Fitting a minibinder to a NodB homology domain protein

The chemical problem at this site was that small hydrophobic side chains sat right beside acidic and basic ones, so a binder covering the greasy surface also had to deal with the charges around it. The target was a NodB homology domain-containing protein from Streptosporangiaceae. All structures and binding effects here were inferred by computation, and none was measured.

Target sequence: MSGWVRVGVAAVAMSALVALGPPAEASSAAGAAKPAQRAEPIKQAEPVNCYRAKCIALTFDDGPGPHTARLLDTLKKNGVRVTFFLVGEQVERRPSVVRRMAREGHEIANHTYSHPRLTELGVDEIVSEIKRGKAAIRKVTKRQPEMLRPPYGLTDERVEALAGAQGQAVMLWSSSSRDWELRRTDLIVKRALKLARRDGIMLLHDIVPGTVRAMPKLLKELRKRGYTVVTVREARRGKLPGPGERWPAR

Starting binder, 70 residues: VEHVLRRLTREEKRKLRKQARIMAEDTGITDPKEQVAYFLALMLELKKENGMSEEEFMEMMKRQLRKVPD

Folding the sequences together gives this model.
Amino acid sequence: MSGWVRVGVAAVAMSALVALGPPAEASSAAGAAKPAQRAEPIKQAEPVNCYRAKCIALTFDDGPGPHTARLLDTLKKNGVRVTFFLVGEQVERRPSVVRRMAREGHEIANHTYSHPRLTELGVDEIVSEIKRGKAAIRKVTKRQPEMLRPPYGLTDERVEALAGAQGQAVMLWSSSSRDWELRRTDLIVKRALKLARRDGIMLLHDIVPGTVRAMPKLLKELRKRGYTVVTVREARRGKLPGPGERWPAR
Amino acid sequence: VEHVLRRLTREEKRKLRKQARIMAEDTGITDPKEQVAYFLALMLELKKENGMSEEEFMEMMKRQLRKVPD
């Protein structure tokens, strides 16, 4: 029950210095000298057995965004885990949300650093985007992503080879909610339910407010239809494509 | 990457790694697997730009590797 380690033992060493530190509040980066908060140990729940359960993987691209914390509240209330394909720039803007994703057992994967159309880039730029996205996630979570989802689904053999060099498979989707186009909560729920199928990997975007608002009803309706919402790894029964491979296969 | 490597002999793979290191010298890429992926990505770019079939690509690759010393 109590796996927590108390933080704050360093009070004696820093009491005098902390009192003098705040003049740099205009340059708040100096105030960031506070000790990093010790993350709660990540609880590793047993993977859902998707050979027996009727699983579906919900996946969210482009985050973390302004509504992602509310999404996490909904997921926690419903006891489900999902997969986030994160943009490195956004990870750097909202690291506490990403730490929460990791702490609450969600799968975290790479969506490049700045969300470019990778197929329009030269090899050096593709390398940079994949490595910087990986690095941003590693810095916050202390874990390396094992999947890359190329922005817009745009990939080719170069992108796949370069992702493989970073230990990442290219993971697309089997169905798209089209939430970015639809935007309305009711339409998003309707389409997602129409496309839901056993072991499906569904594309969503938590930067779309309607998507986040749709989640309570979508999760309820999926549960009524016998679905267990899981991570991509779980929906794949623990067998992600190998580094440099693409799912679905070409 | 893996399907290309499977079609190469041990000697051709050794030459591939040698050439990949040379091609990566100015990139800051030092990990051998990354160097190979970098080199292969450059060759796959040529394959795409020239509309090569897989067989044409493999023939070009093997021809280029034969030119690599030792």
């Amino acid at each position: 029950m109590s796996g927590w380690v108390r933080v704050g033992v360093a009070a004696v060493a820093m009491s005098a210095l902390v009192a003098l530190g705040p003049p740099a509040e205009a340059s708040s980066a100096a105030g960031a000298a506070k000790p990093a908060q010790r993350a709660e140990p990540i609880k590793q729940a047993e993977p859902v057995n998707c050979y027996r359960a009727k699983c579906i993987a919900l996946t969210f691209d482009d985050g973390p965004g302004p509504h992602t914390a509310r999404l996490l509240d909904t997921l926690k209330k419903n006891g489900v885990r999902v997969t986030f394909f994160l943009v490195g720039e956004q990870v750097e803007r909202r690291p506490s949300v990403v730490r929460r994703m990791a702490r609450e057992g969600h799968e975290i994967a790479n969506h490049t650093y700045s969300h470019p159309r990778l197929t329009e880039l030269g090899v050096d730029e593709i390398v940079s985007e994949i490595k910087r996205g990986k690095a941003a996630i590693r810095k916050v979570t202390k874990r390396q992503p094992e999947m890359l989802r190329p922005p817009y689904g745009l990939t080719d053999e170069r992108v796949e080879a370069l992702a493989g060099a970073q230990g990442q498979a290219v993971m697309l989707w089997s169905s798209s909610s089209r939430d970015w186009e639809l935007r309305r909560t009711d339409l998003i729920v309707k389409r997602a339910l129409k496309l839901a199928r056993r072991d499906g990997i569904m594309l969503l975007h938590d930067i779309v407010p309607g998507t986040v608002r749709a989640m309570p009803k979508l999760l309820k309706e999926l549960r009524k239809r016998g679905y267990t919402v899981v991570t991509v790894r779980e929906a794949r029964r623990g067998k992600l494509p190998g580094p440099g491979e693409r799912w679905p296969a070409r | 990457v893996e399907h290309v490597l499977r079609r190469l002999t041990r000697e051709e793979k050794r030459k591939l790694r040698k050439q990949a290191r040379i091609m990566a010298e100015d990139t800051g890429i030092t990990d051998p697997k990354e160097q190979v992926a970098y080199f292969l990505a450059l060759m796959l770019e040529l394959k795409k730009e020239n509309g090569m079939s897989e067989e044409e690509f493999m023939e070009m690759m093997k021809r280029q590797l034969r030119k690599v010393p030792d």

The starting design bound mainly through its third helix. Binder Y38, A41 and L42 lay against target V123, while binder E34, E45, K47 and K48 formed salt bridges with target K131, R158, E157 and D156, respectively. Each variant was built on the best design so far, the current lead, and compared with it.

V1L with Y38F in the binder was expected to lower affinity sharply. Binder V1, in a loop, had touched target A161, and Y38 had rested on target V123 and D124 while hydrogen bonding to D124. Phenylalanine lacks the hydroxyl for that bond, a plausible cost, but the variant had no reliable pose and V1L could have contributed.

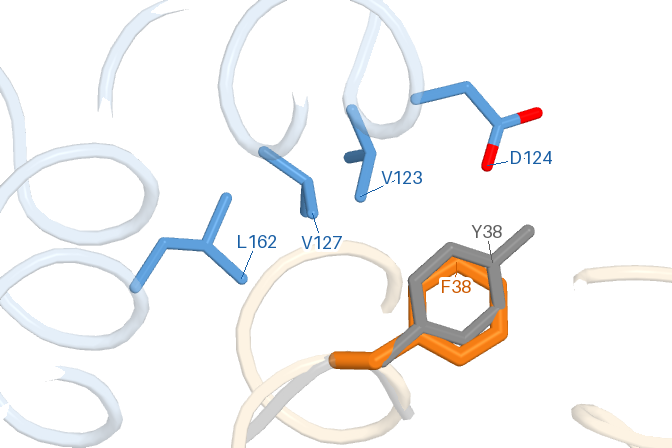
Y38F overlaid on the earlier pose near target V123, D124, V127 and L162, with the old side chain gray, the new one orange and target residues blue. In every panel, a dashed line is a polar contact in that particular model; only those that persist from model to model count as bonds in the text.

As a variant of the current lead, L44V with K47L was a much weaker predicted binder. On helix 3, L44 had lain against target E157 and R158, and K47 had paired with E157. No dependable pose emerged. Valine has less reach and leucine has no charge, so both contacts may have suffered.

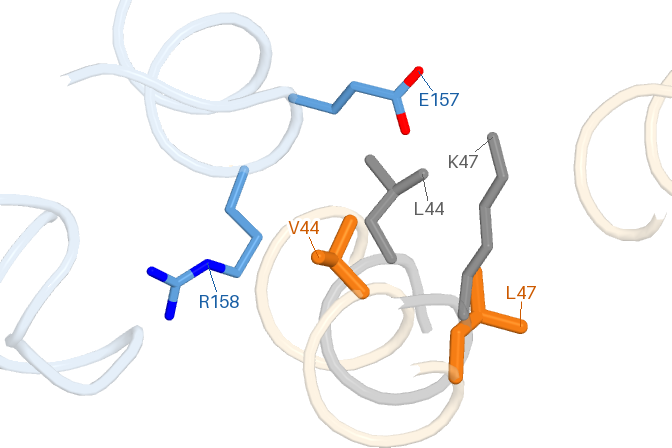
L44V and K47L overlaid on the earlier pose beside target E157 and R158.

The L44F and M52L variant, set against the current lead, was a much stronger predicted binder. In a different pose, F44 retained the contacts with target E157 and R158 and added A161. A broad ring may suit the carbon stretches of those charged side chains and the neighboring methyl group. Loop position 52 had no stable target contact either way, which pointed toward F44 without isolating it. This variant became the current lead.

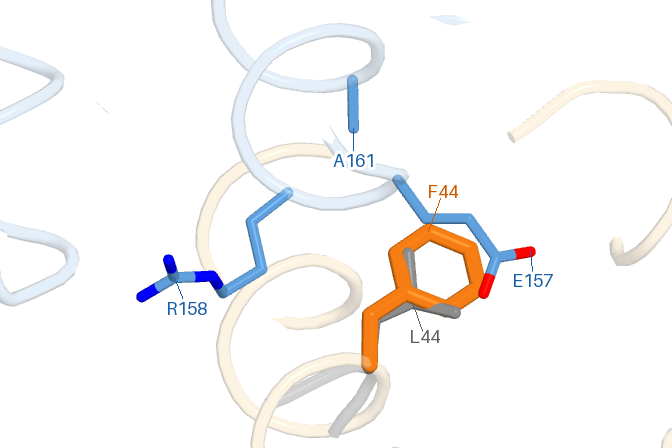
L44F beside target E157, R158 and A161, with the old binder overlaid on the new pose.

Swapping in E12Q and T27S improved predicted affinity. Neither of these helix 2 positions had touched the target consistently. Afterward Q12 still did not, but S27 hydrogen bonded to target D124, as a small hydroxyl side chain readily can. The pose and the binder's charge also changed, so the bond could not take the credit alone. Both swaps joined the current lead.

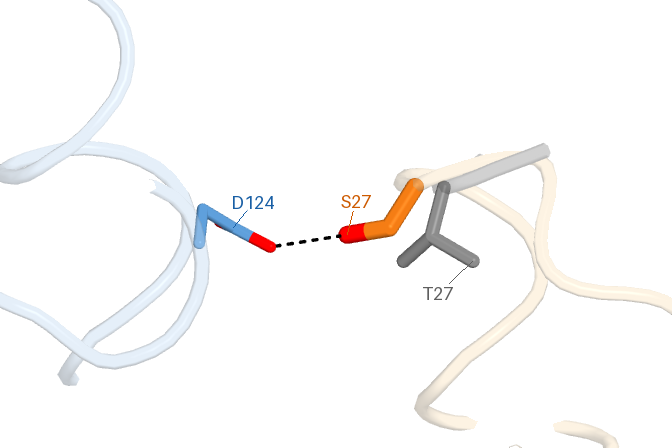
T27S beside target D124, with the old binder overlaid on the new pose.

Introducing Q19W and F44T gave a steep decline in predicted binding. Q19, on helix 2, had leaned on target W4, and F44 had covered target E157, R158 and A161. The variant could not be placed with confidence. Small, polar threonine probably could not replace the ring, though the bulky tryptophan might also have interfered.

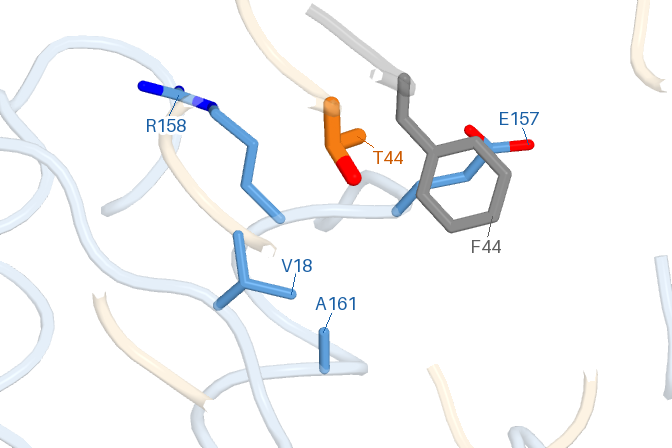
F44T with target V18, E157, R158 and A161.

Y38R with M43V, both on helix 3, was expected to reduce affinity greatly. R38 contacted target V123 and V127 and replaced the hydrogen bond to D124 with a salt bridge. M43 had rested on target W4, whereas V43 only grazed target L17. As the pose shifted, binder A37 met target L162, but the hydrogen bonds from binder S27 to D124 and from binder E34 to target Q166 disappeared. The new charge pair apparently did not repay those losses.

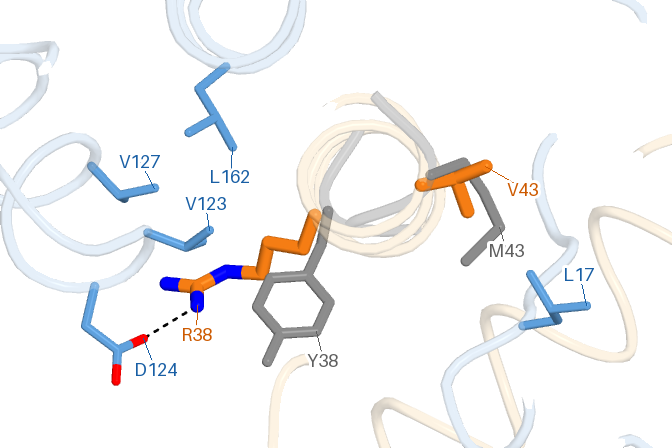
Y38R and M43V near target L17, V123, D124, V127 and L162, with the old binder overlaid on the new pose.

As a variant of the current lead, K33L with E45L was predicted to bind far more weakly. On helix 3, K33 had only brushed target A165, while E45 had both lain against target R158 and formed a salt bridge with it. With no trustworthy pose to inspect, removal of that acidic partner was the likelier explanation.

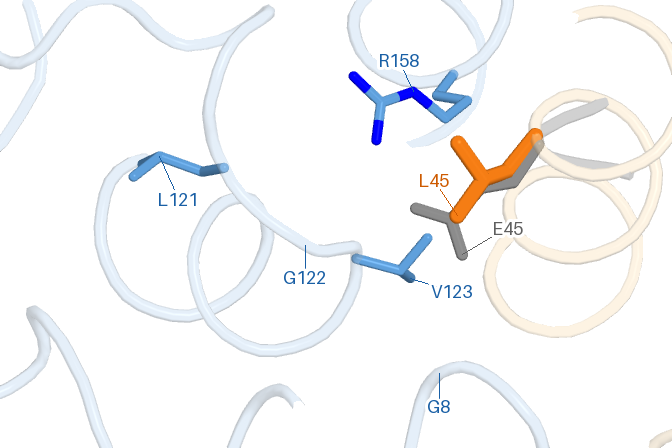
E45L overlaid on the earlier pose near target G122, V123 and R158.

The S27T and L46I variant was about equivalent to the current lead in predicted binding, and was not kept. In a shifted pose, the restored threonine only skimmed target D124, and position 46 on helix 3 lost its faint contact with target V7. The S27 hydrogen bond therefore looked dispensable, leaving the earlier gain from E12Q and T27S without a clear explanation in the contacts.

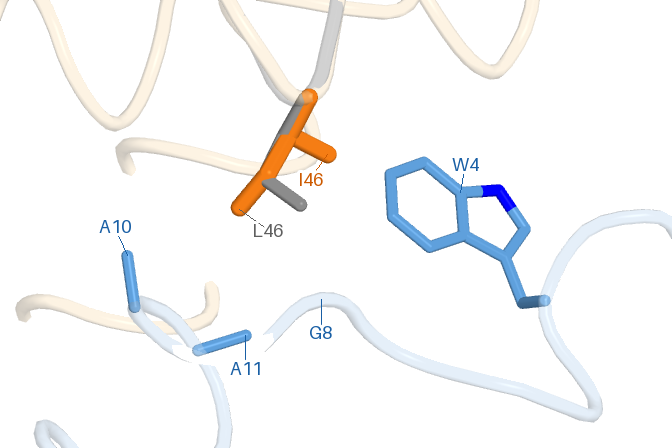
L46I near target W4, G8, A10 and A11, with the old binder overlaid on the new pose.

Swapping in M23Y and Q64Y left predicted affinity about as it was. M23 on helix 2 had grazed target W4, and Q64 on helix 4 had rested against it. Y23 now touched target L20 and hydrogen bonded to its backbone, while Y64 met target L17, L20 and P23. The shifted pose also brought binder Q19, I22 and F39 against target P23, A24 and L20, respectively. These additions may simply have replaced what was lost at W4, and the current lead stayed.

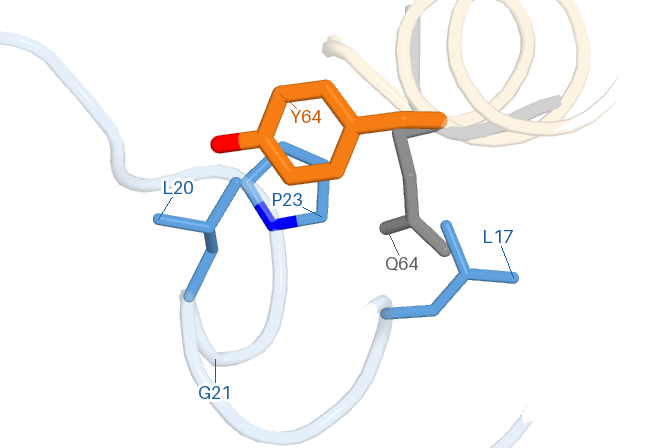
Q64Y near target L17, L20, G21 and P23, with the old binder overlaid on the new pose.

Introducing D26S and F39N produced no real change in predicted binding. Position 26 on helix 2 had no lasting target contact before or after. F39 on helix 3 had lain against target W4, and the smaller, polar asparagine gave that up as the pose moved, suggesting that this contact mattered little. Neither swap was carried forward.

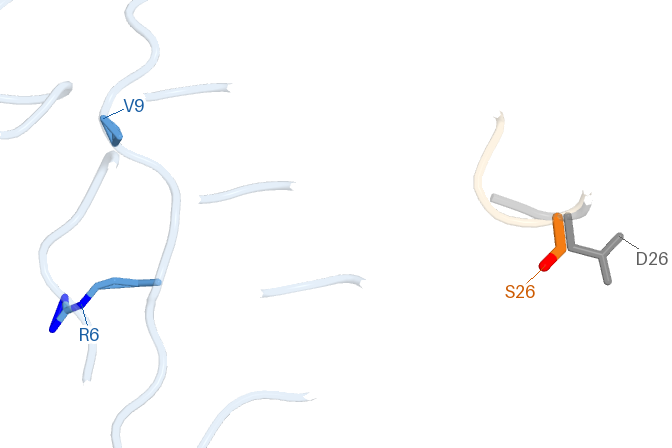
D26S with target R6 and V9.

A41Y with F44Y in the binder was expected to weaken affinity substantially, and yielded no convincing pose. A41 had nestled among target V123, R158 and L162, where a tyrosine probably would not fit. Y44 added a hydroxyl to the ring that had covered target E157, R158 and A161, but its own effect could not be separated out.

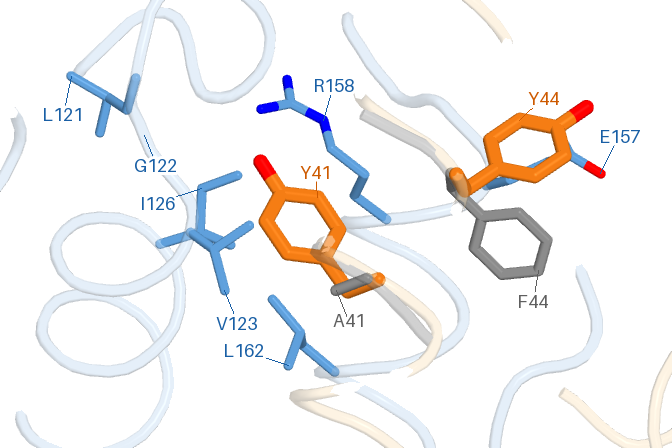
A41Y and F44Y overlaid on the earlier pose near target V123, E157, R158 and L162.

As a variant of the current lead, K33I with F44R was a far poorer predicted binder, with no reliable placement. K33 had made only a glancing contact with target A165, so suspicion fell on position 44. Arginine might pair with target E157, but it would also put positive charge beside target R158 and remove the ring from target A161.

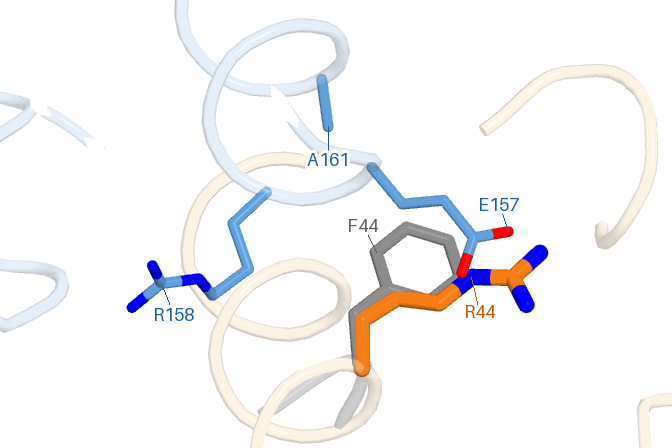
F44R overlaid on the earlier pose beside target E157, R158 and A161.

The E45Y and K47L variant was predicted to bind much less well than the current lead. Together the swaps removed the charges that had paired with target R158 and E157, and no dependable pose remained. Aromatic and aliphatic surface seemed a poor substitute for those salt bridges, though their separate worth was unknown.

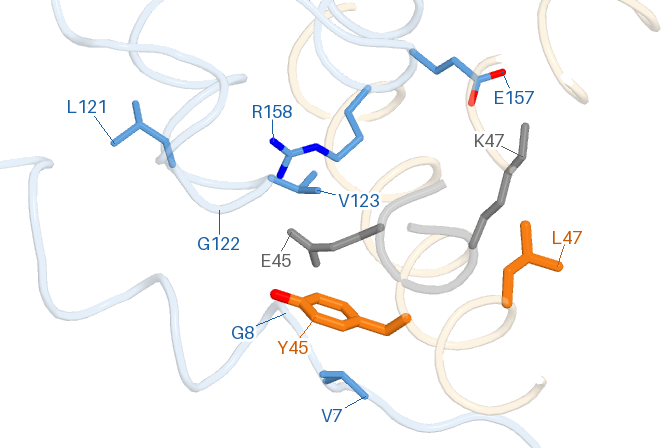
E45Y and K47L overlaid on the earlier pose near target V123, E157 and R158.

Swapping in A41M and K47R weakened predicted affinity severely and left the pose uncertain. Arginine preserved the charge that had paired with target E157, albeit in a different shape. Crowding by methionine, in the space A41 had occupied among target V123, R158 and L162, seemed the more probable cause.

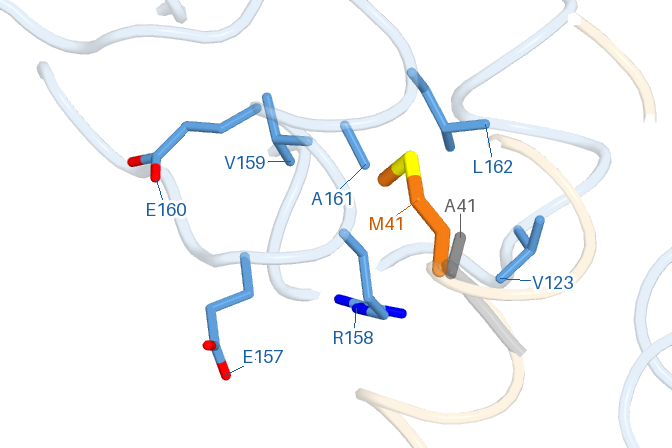
A41M overlaid on the earlier pose near target V123, R158, A161 and L162.

Introducing Q19K and A41G brought a large drop in predicted binding. In a shifted pose, K19 lost the contact with target W4, while G41 scarcely reached target V123 and R158 and no longer met L162. Glycine removes the methyl group and tends to destabilize helices, either of which could have hurt, although Q19K may have shared the blame.

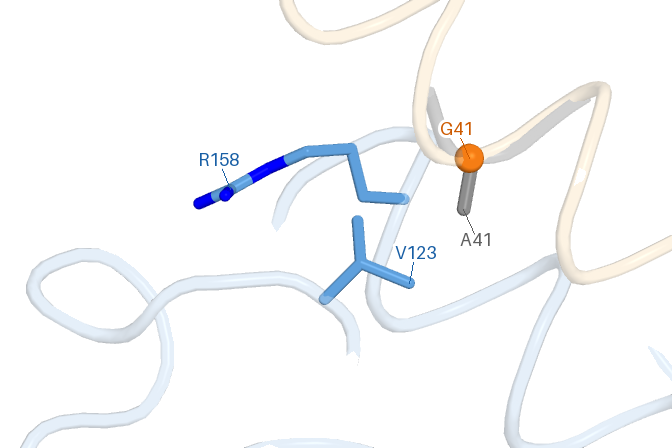
A41G beside target V123 and R158, with the old binder overlaid on the new pose.

The best design overall carried E12Q, T27S, L44F and M52L. It had a confidently modelled interface and was predicted to bind far better than the starting design.

Final binder: VEHVLRRLTREQKRKLRKQARIMAEDSGITDPKEQVAYFLALMFELKKENGLSEEEFMEMMKRQLRKVPD

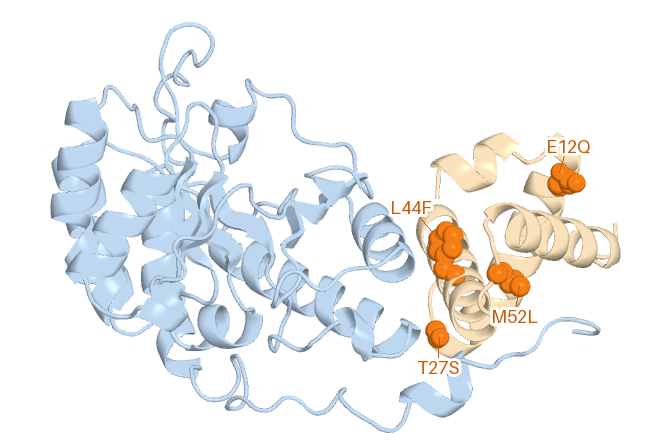
The whole final complex, with the target pale blue, the binder pale orange and side chains that differ from the start as orange spheres.

The predictions favored an interface carried by helix 3, with the caveat that every swap was tested in a pair. Binder position 41 seemed to need alanine against target V123, R158 and L162, since variants with larger or smaller residues fared badly. Position 44 did best with phenylalanine across target E157, R158 and A161. Leucine was workable there, while variants with valine, threonine, tyrosine or arginine were much worse. At position 38, tyrosine offered both a ring for target V123 and a hydroxyl for D124.

Around that core, the predictions favored keeping binder E45 opposite target R158 and binder K47 opposite target E157. Binder E34 and L42 also contacted the target but were never varied. Positions 23, 26, 27, 39, 46 and 64 looked more forgiving, and extra contacts around target L20 brought no predicted gain. The main things to avoid were crowding or emptying position 41, shrinking position 44 or making it polar, and trading the paired charges for hydrophobic side chains.